Substitutions in a minibinder against a Helicobacter Cag protein

The target is a Cag pathogenicity island protein from Helicobacter.

Target sequence: MFKRMVLIALLGVFSSVSLSTKSLLRDDGILVSDLKGMKSELSDAPAWVFEDPKVPYEEMGVAYIPVNNKYLGIEQATLNAKLSLIVVFHEIMLKYKKRFMEQFHESEQTATNISYAIYNYLATKIQVSNTYTNLKSEVAVVKIKLVGCQIDQIKRYLKASVENLNDNEIAYIAKVAQKEFGSVCALR

Starting binder, 63 residues: MSSFDRDAILQAIAQLLFIISNKSLSPEERQEARKQLIQIISQLPPDTAEYLKDRFRDALDDD

Here is the predicted structure of the unmutated complex.
Amino acid sequence: MFKRMVLIALLGVFSSVSLSTKSLLRDDGILVSDLKGMKSELSDAPAWVFEDPKVPYEEMGVAYIPVNNKYLGIEQATLNAKLSLIVVFHEIMLKYKKRFMEQFHESEQTATNISYAIYNYLATKIQVSNTYTNLKSEVAVVKIKLVGCQIDQIKRYLKASVENLNDNEIAYIAKVAQKEFGSVCALR
Amino acid sequence: MSSFDRDAILQAIAQLLFIISNKSLSPEERQEARKQLIQIISQLPPDTAEYLKDRFRDALDDD
């Protein structure tokens, strides 16, 4: 069931993305790592455009702006920022999965379900914090962060989403989540 | 492209990553998910696609 629903959704999404992106954007891309070498082209940019993130779970995305349409550039930069954050979350969730299996001898499937539930909750808390555009250089830059996440809400989400977790397991998972996300998520 | 289409791409990539990393699934199921992830990545702008292939290298090469 889970596998079949994913396959169906992919077919629909796959078709629409390819056509829209290719027809309006440049063939060459731009990466966040390129921005520090573009200070002269982006001379009006605020300092955050050139700074490395100092806070966990903040990401930047960059895109070229197609045909003077800054909103399409911002949307693509936002996608790129969110893709970078998904990479980070997936790496963190693999670490959690290993810890849960070791601590409680959880099955691989249960540990994956725990990790995916935490990911799904956090994904709802991603918001754009900063936007910059330069139409002359045709560049859009976006920064995203987690906003409004709560450790107590992670506990409720796990209880609703993952079968057969006992109170000791939920308390351990919440303690791990507090260590990992406590700097950006409130307890309550 | 609408924010709905972008959210659907993000959800699909995340779901595929969790399928690929779930070793309780059969090798055939995990390999099908890898093929689909590669297909989605290949439809993105080239530099984004290259970045994601590098960051997901362990998942994409895992057997």

Every structure and binding outcome here comes from a computed interface, and none from measurement.

The first mutant, R6->N/F18->I/I19->K, is predicted to be strongly destabilizing for binding relative to its parent, the starting design. All three sites lie in binder helix 1. N6 trades a salt bridge with target E75 for a backbone hydrogen bond, I18 loses the ring's packing against target H90, M93, S115 and Y119, and K19 leaves target V6. The pose shifts, and the parent stays.

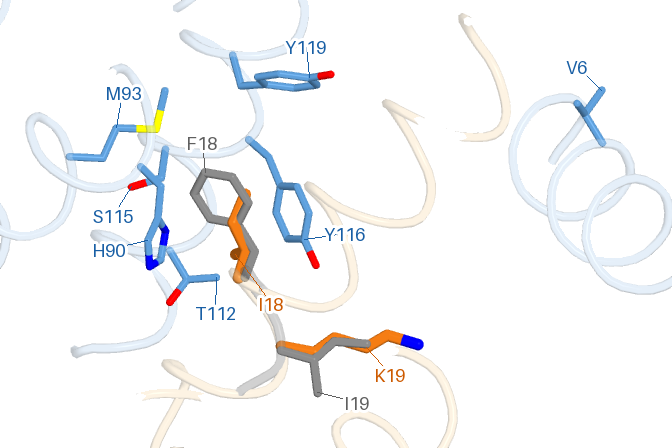
F18->I and I19->K near target V6, H90, M93, Y116 and Y119, with old side chains gray, new ones orange and target residues blue. Here and below, any dashes link polar atoms that lie close in one sampled model; the text goes by what most predictions agree on, which may be fewer bonds.

The model suggests that S21->H/S24->K/P45->L leaves affinity far lower. In the parent, S21 makes a backbone hydrogen bond with target K97, loop residue S24 engages target E108 and Q109, and P45 grazes target Q76. The mutant cannot be placed reliably, so its contacts offer no explanation.

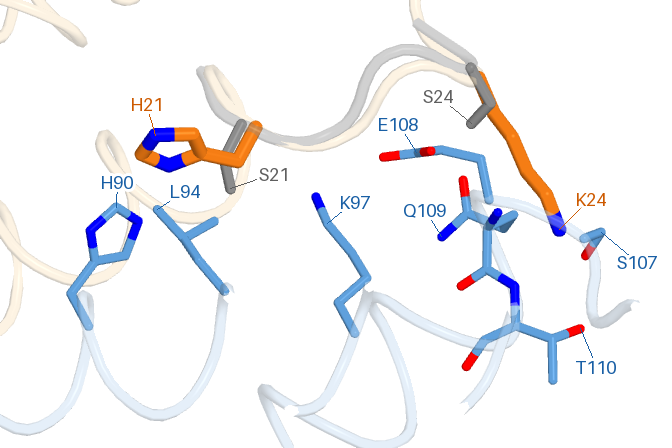
S21->H and S24->K overlaid on the parent's pose, near target K97, E108 and Q109.

From what the model says, D7->Q/S24->H likely diminishes binding greatly, again without a dependable pose. D7 only brushed target K82. This mutant and the previous one both enlarge S24, hinting that a small side chain suits the spot beside target Q109, though neither isolates it.

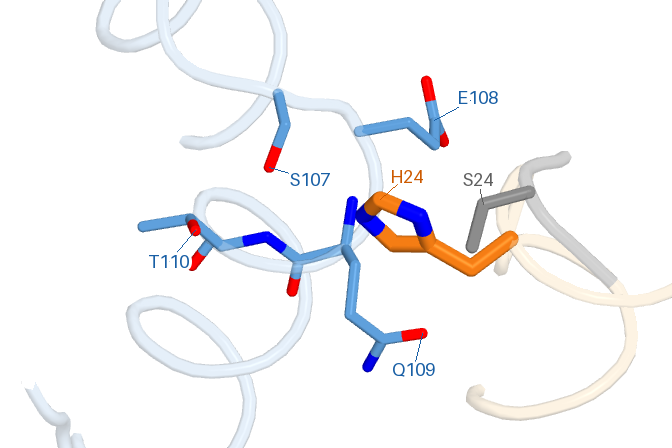
S24->H overlaid on the parent's pose, near target E108 and Q109.

Versus the parent, L16->Y/E32->F is probably the weaker binder. L16 in helix 1 rests on target L10, a hydrophobic match the larger tyrosine does not keep, and neighboring I19 loses target V6. Position 32 in helix 2 makes no lasting contact either way.

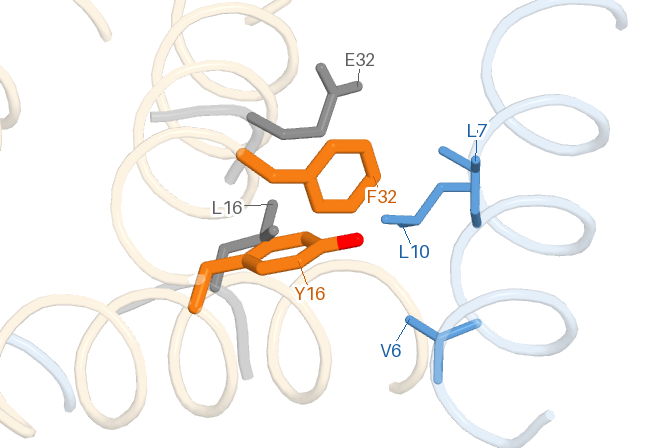
L16->Y and E32->F with target V6, L7 and L10.

R6->F/E32->G leaves the binder's predicted hold about as it was. F6 gives up the salt bridge to target E75 but lies against target L72, E75, Q76 and L79, so added packing may offset the lost charge pair. G32 stays clear of the target. The parent is kept.

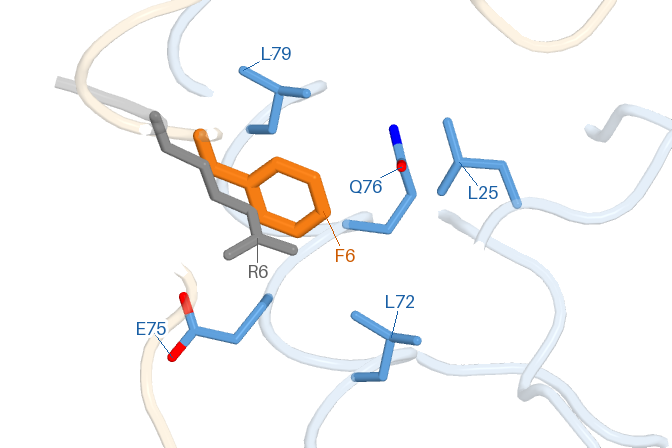
R6->F beside target L72, E75, Q76 and L79.

D7->I/E29->L/Q36->K is computed to destabilize binding severely. It removes two acidic residues and puts a charge where Q36, in helix 2, lay against the hydrophobic target L10. With no trustworthy pose, the cause remains open.

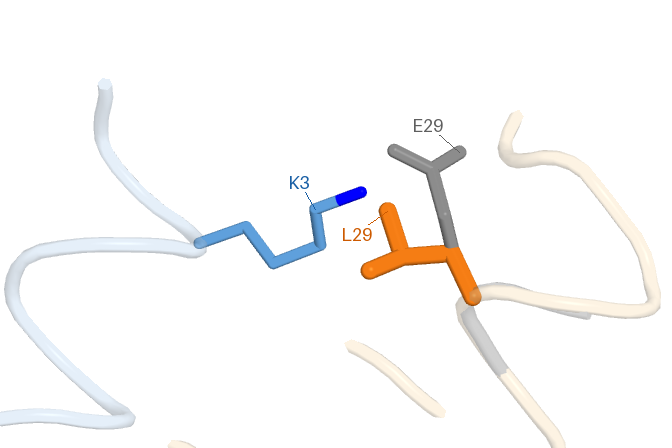
E29->L overlaid on the parent's pose, near target K3.

The model suggests that I13->V/T48->Q raises affinity. In helix 1, V13 settles against target L83, which isoleucine only skimmed. In helix 3, the longer Q48 packs against target L31 and N80, where threonine barely reached N80 and L83. Binder S21 also gains a hydrogen bond to target H90. Either substitution could be responsible, and both pass into the new parent.

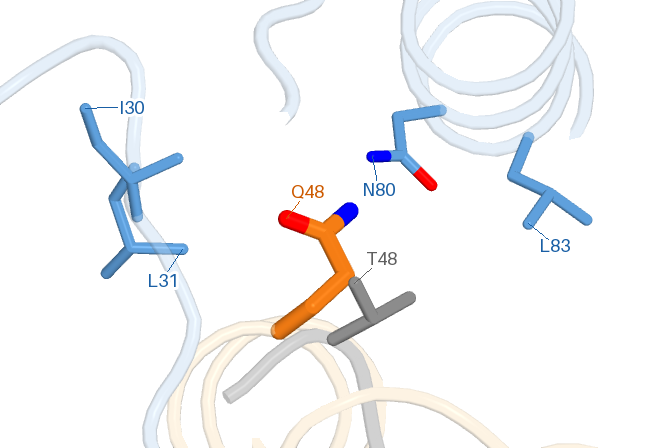
T48->Q among target I30, L31, N80 and L83.

According to the model, L17->Y/S21->G/L52->T likely diminishes binding. Y17 reaches target I86 and V87, but the backbone hydrogen bond to target H90 disappears as the pose shifts. G21 loses its bonds to target H90 and K97, and the smaller, polar T52 in helix 3 nearly lets go of target L83.

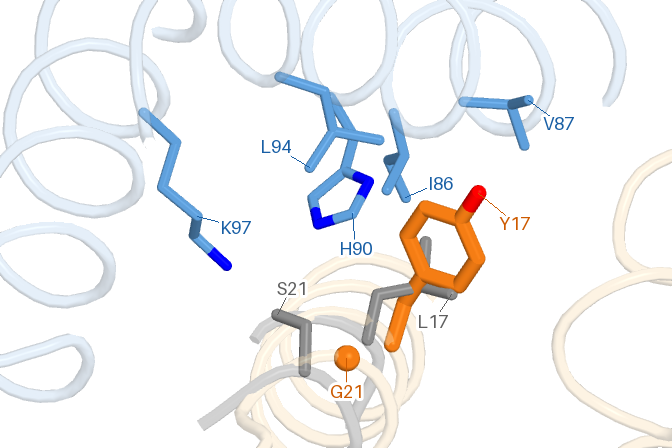
L17->Y and S21->G near target I86, V87, H90 and K97.

Against the parent, D5->F/V13->L is probably a much weaker binder. F5, just before helix 1, finds no stable partner. L13 scarcely meets target L83, and binder L52 loses that residue too. Since isoleucine also made only glancing contact, the shorter valine may fit best here.

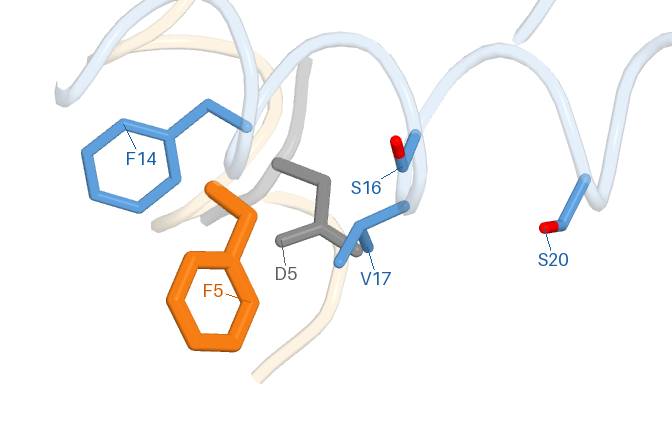
D5->F near target F14, V17 and S20.

K23->V/P45->Q leaves the modelled hold far looser. Both sites are in loops. V23 retains lysine's contacts with target E108, though not its charge, while Q45 touches target Q76 instead of G29. Binder R6 moves close to target K82, where like charges may repel, and S24 loses its bond to target Q109.

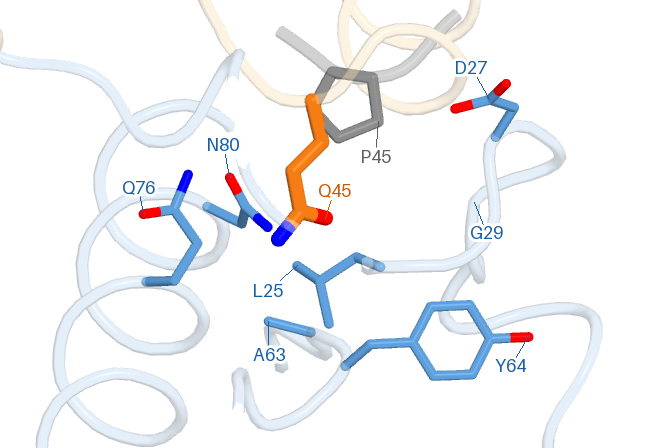
P45->Q near target D27, G29, Q76 and N80.

L25->W/Q48->A is predicted to be highly destabilizing for binding. Tryptophan adds bulk to a loop that just grazed target Q109, and alanine removes the side chain that reached target L31 and N80. Either could matter, but the pose is too uncertain to tell.

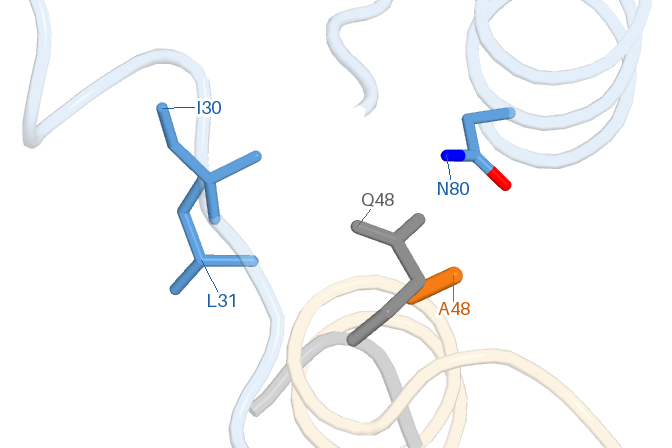
Q48->A overlaid on the parent's pose, near target I30, L31 and N80.

The model suggests that I9->Q/L10->Y/L17->F lowers affinity sharply. In the parent's helix 1, I9 meets target V17, L10 sits among target L79, K82, L83 and I86, and L17 lies against target H90. Two new rings might crowd this face, although no reliable pose shows it.

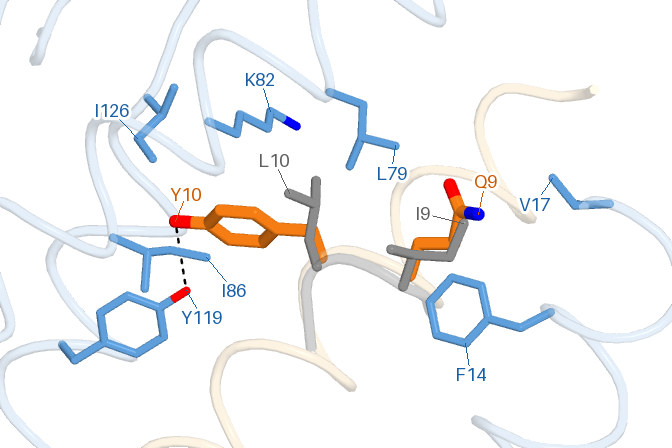
I9->Q and L10->Y overlaid on the parent's pose, near target V17, L79, K82 and I86.

Going by the model, R6->N/L10->A likely enhances binding. N6 replaces the salt bridge with hydrogen bonds to target E75 and K82, as an amide can both donate and accept. A10 keeps only target K82, but the pose shifts and binder F4 lands on target E75, Q76 and L79. The smaller side chains may permit this reseating. N6 also appeared in the first mutant, so its value may depend on context. The pair joins the parent.

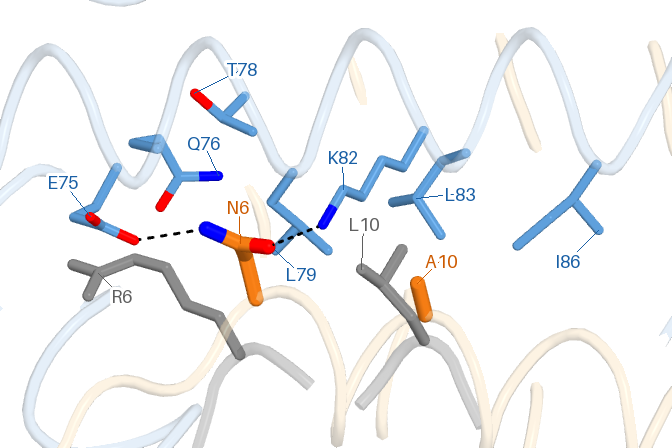
R6->N and L10->A near target E75, L79, K82 and L83.

Versus this parent, Q15->I/F18->V is probably the weaker binder. I15 keeps target Y116 and adds V6. V18, however, holds only target Y116, whereas the ring also reached H90, M93, S115 and Y119. Binder Q11 and S21 lose hydrogen bonds as well, so lost packing may be only part of the cost.

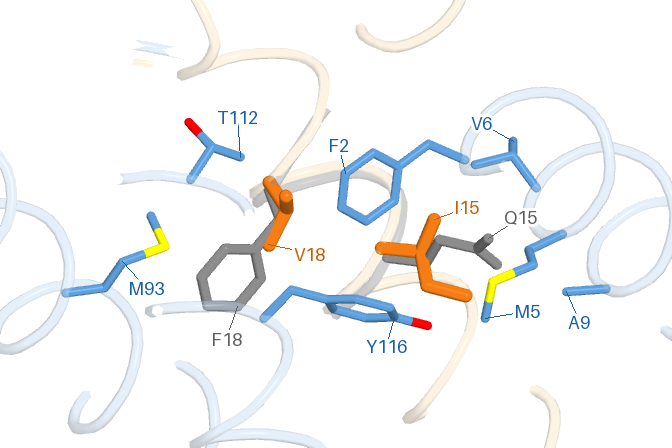
Q15->I and F18->V near target V6, M93 and Y116.

A14->E/S21->L/Q43->E makes the predicted hold much looser. A14 fits against target I86 and Y119, a largely nonpolar spot that glutamate hardly touches and probably suits poorly. L21 swaps its hydrogen bond to target H90 for packing on H90, M93 and L94, and E43 in helix 2 meets target L19. The pose shifts despite these additions.

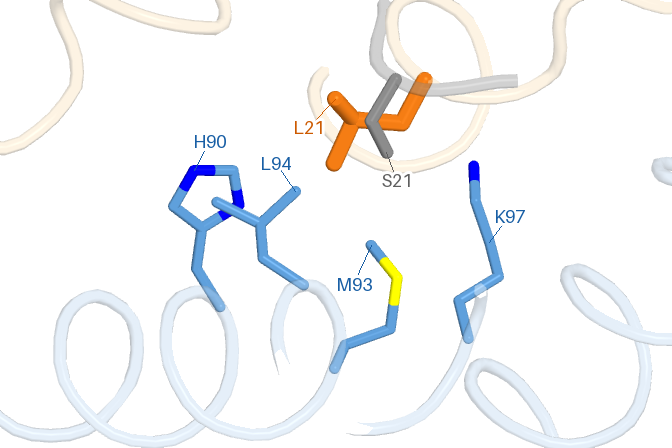
S21->L beside target H90, M93, L94 and K97.

L16->I/K23->N is computed to be about neutral for binding. I16 leaves target V6 and brushes L10. N23 keeps both packing and the backbone hydrogen bond with target E108, suggesting that lysine's charge is dispensable. The parent is unchanged.

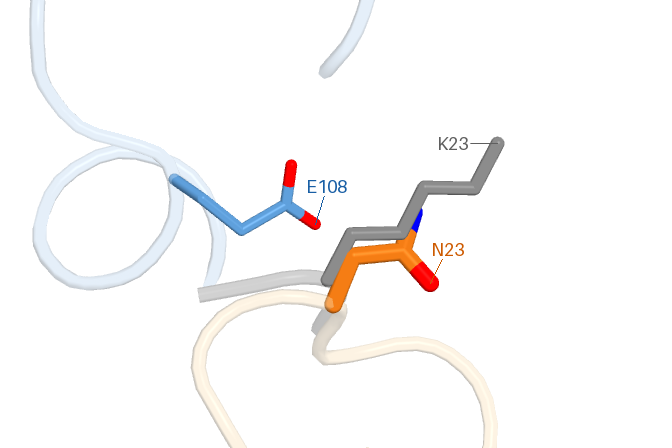
K23->N beside target E108.

The model suggests that N22->D/Y51->W/F56->L increases affinity. Loop residue D22 stays on target T112 but loses the hydrogen bond to Q109. In helix 3, the broader W51 ring packs against target L31 and S84, which tyrosine only grazed, and L56 retains target V87. Binder S42, L44 and P46 gain contacts too. Tryptophan is a plausible contributor but is not isolated, and all three substitutions carry forward.

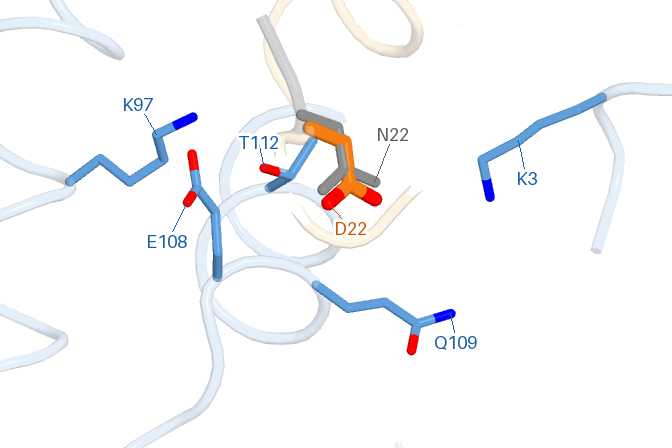
N22->D near target K97, E108, Q109 and T112.

From what the model says, F18->I/K23->Y/D62->P likely has little effect on binding. I18 keeps target S115 and Y116 but loses M93, T112 and Y119. Y23 adds a backbone hydrogen bond to target E108, binder D22 gains one to target T112, and P62 stays off the interface. These gains may compensate for the ring, which is evidently replaceable in this setting. The parent stands.

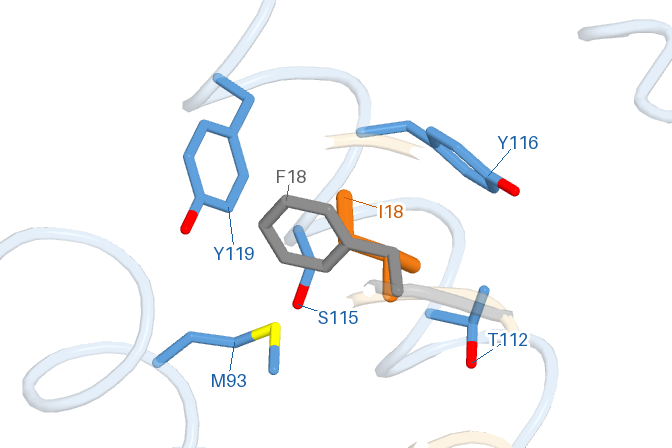
F18->I among target M93, T112, S115, Y116 and Y119.

The best design overall carries R6->N/L10->A/I13->V/N22->D/T48->Q/Y51->W/F56->L. It has a confidently modelled interface and is predicted to bind far better than the start.

Final sequence: MSSFDNDAIAQAVAQLLFIISDKSLSPEERQEARKQLIQIISQLPPDQAEWLKDRLRDALDDD

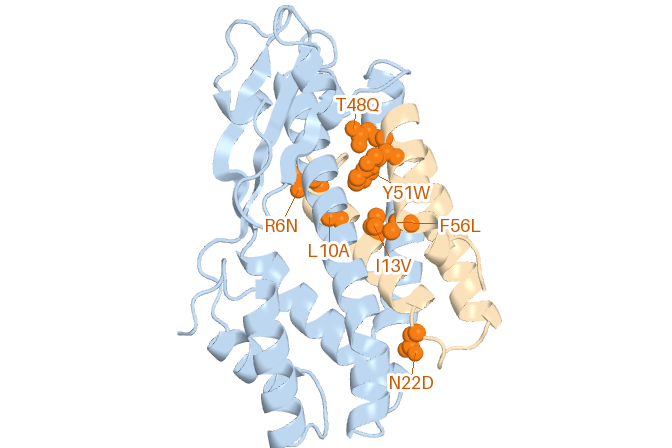
The final complex, with the target pale blue, the binder pale orange and side chains that differ from the start as orange spheres.

For this target, the predictions favor a binder whose helix 1 fits closely along target E75 to H90. That means an aromatic F4 over target L72 and L79, an amide at 6 between target E75 and K82, and small nonpolar residues at 10, 13 and 14 facing target K82, L83, I86 and Y119. Farther along, they favor L17 and S21 at target H90 and a sizable hydrophobe at 18 against target Y116, with phenylalanine reaching farthest. In helix 3, they favor a long polar side chain at 48 and a broad ring at 51 around target L31, with leucine sufficient at 56 against target V87.

Binder position 23 accepts several side chains, probably because it bonds through its backbone. The predictions argue against extra bulk at 10, 17, 24 and 25, charge at 14 or 19, replacing S21, and trimming Q48. Each warning comes from combined substitutions, so none is established for a position alone.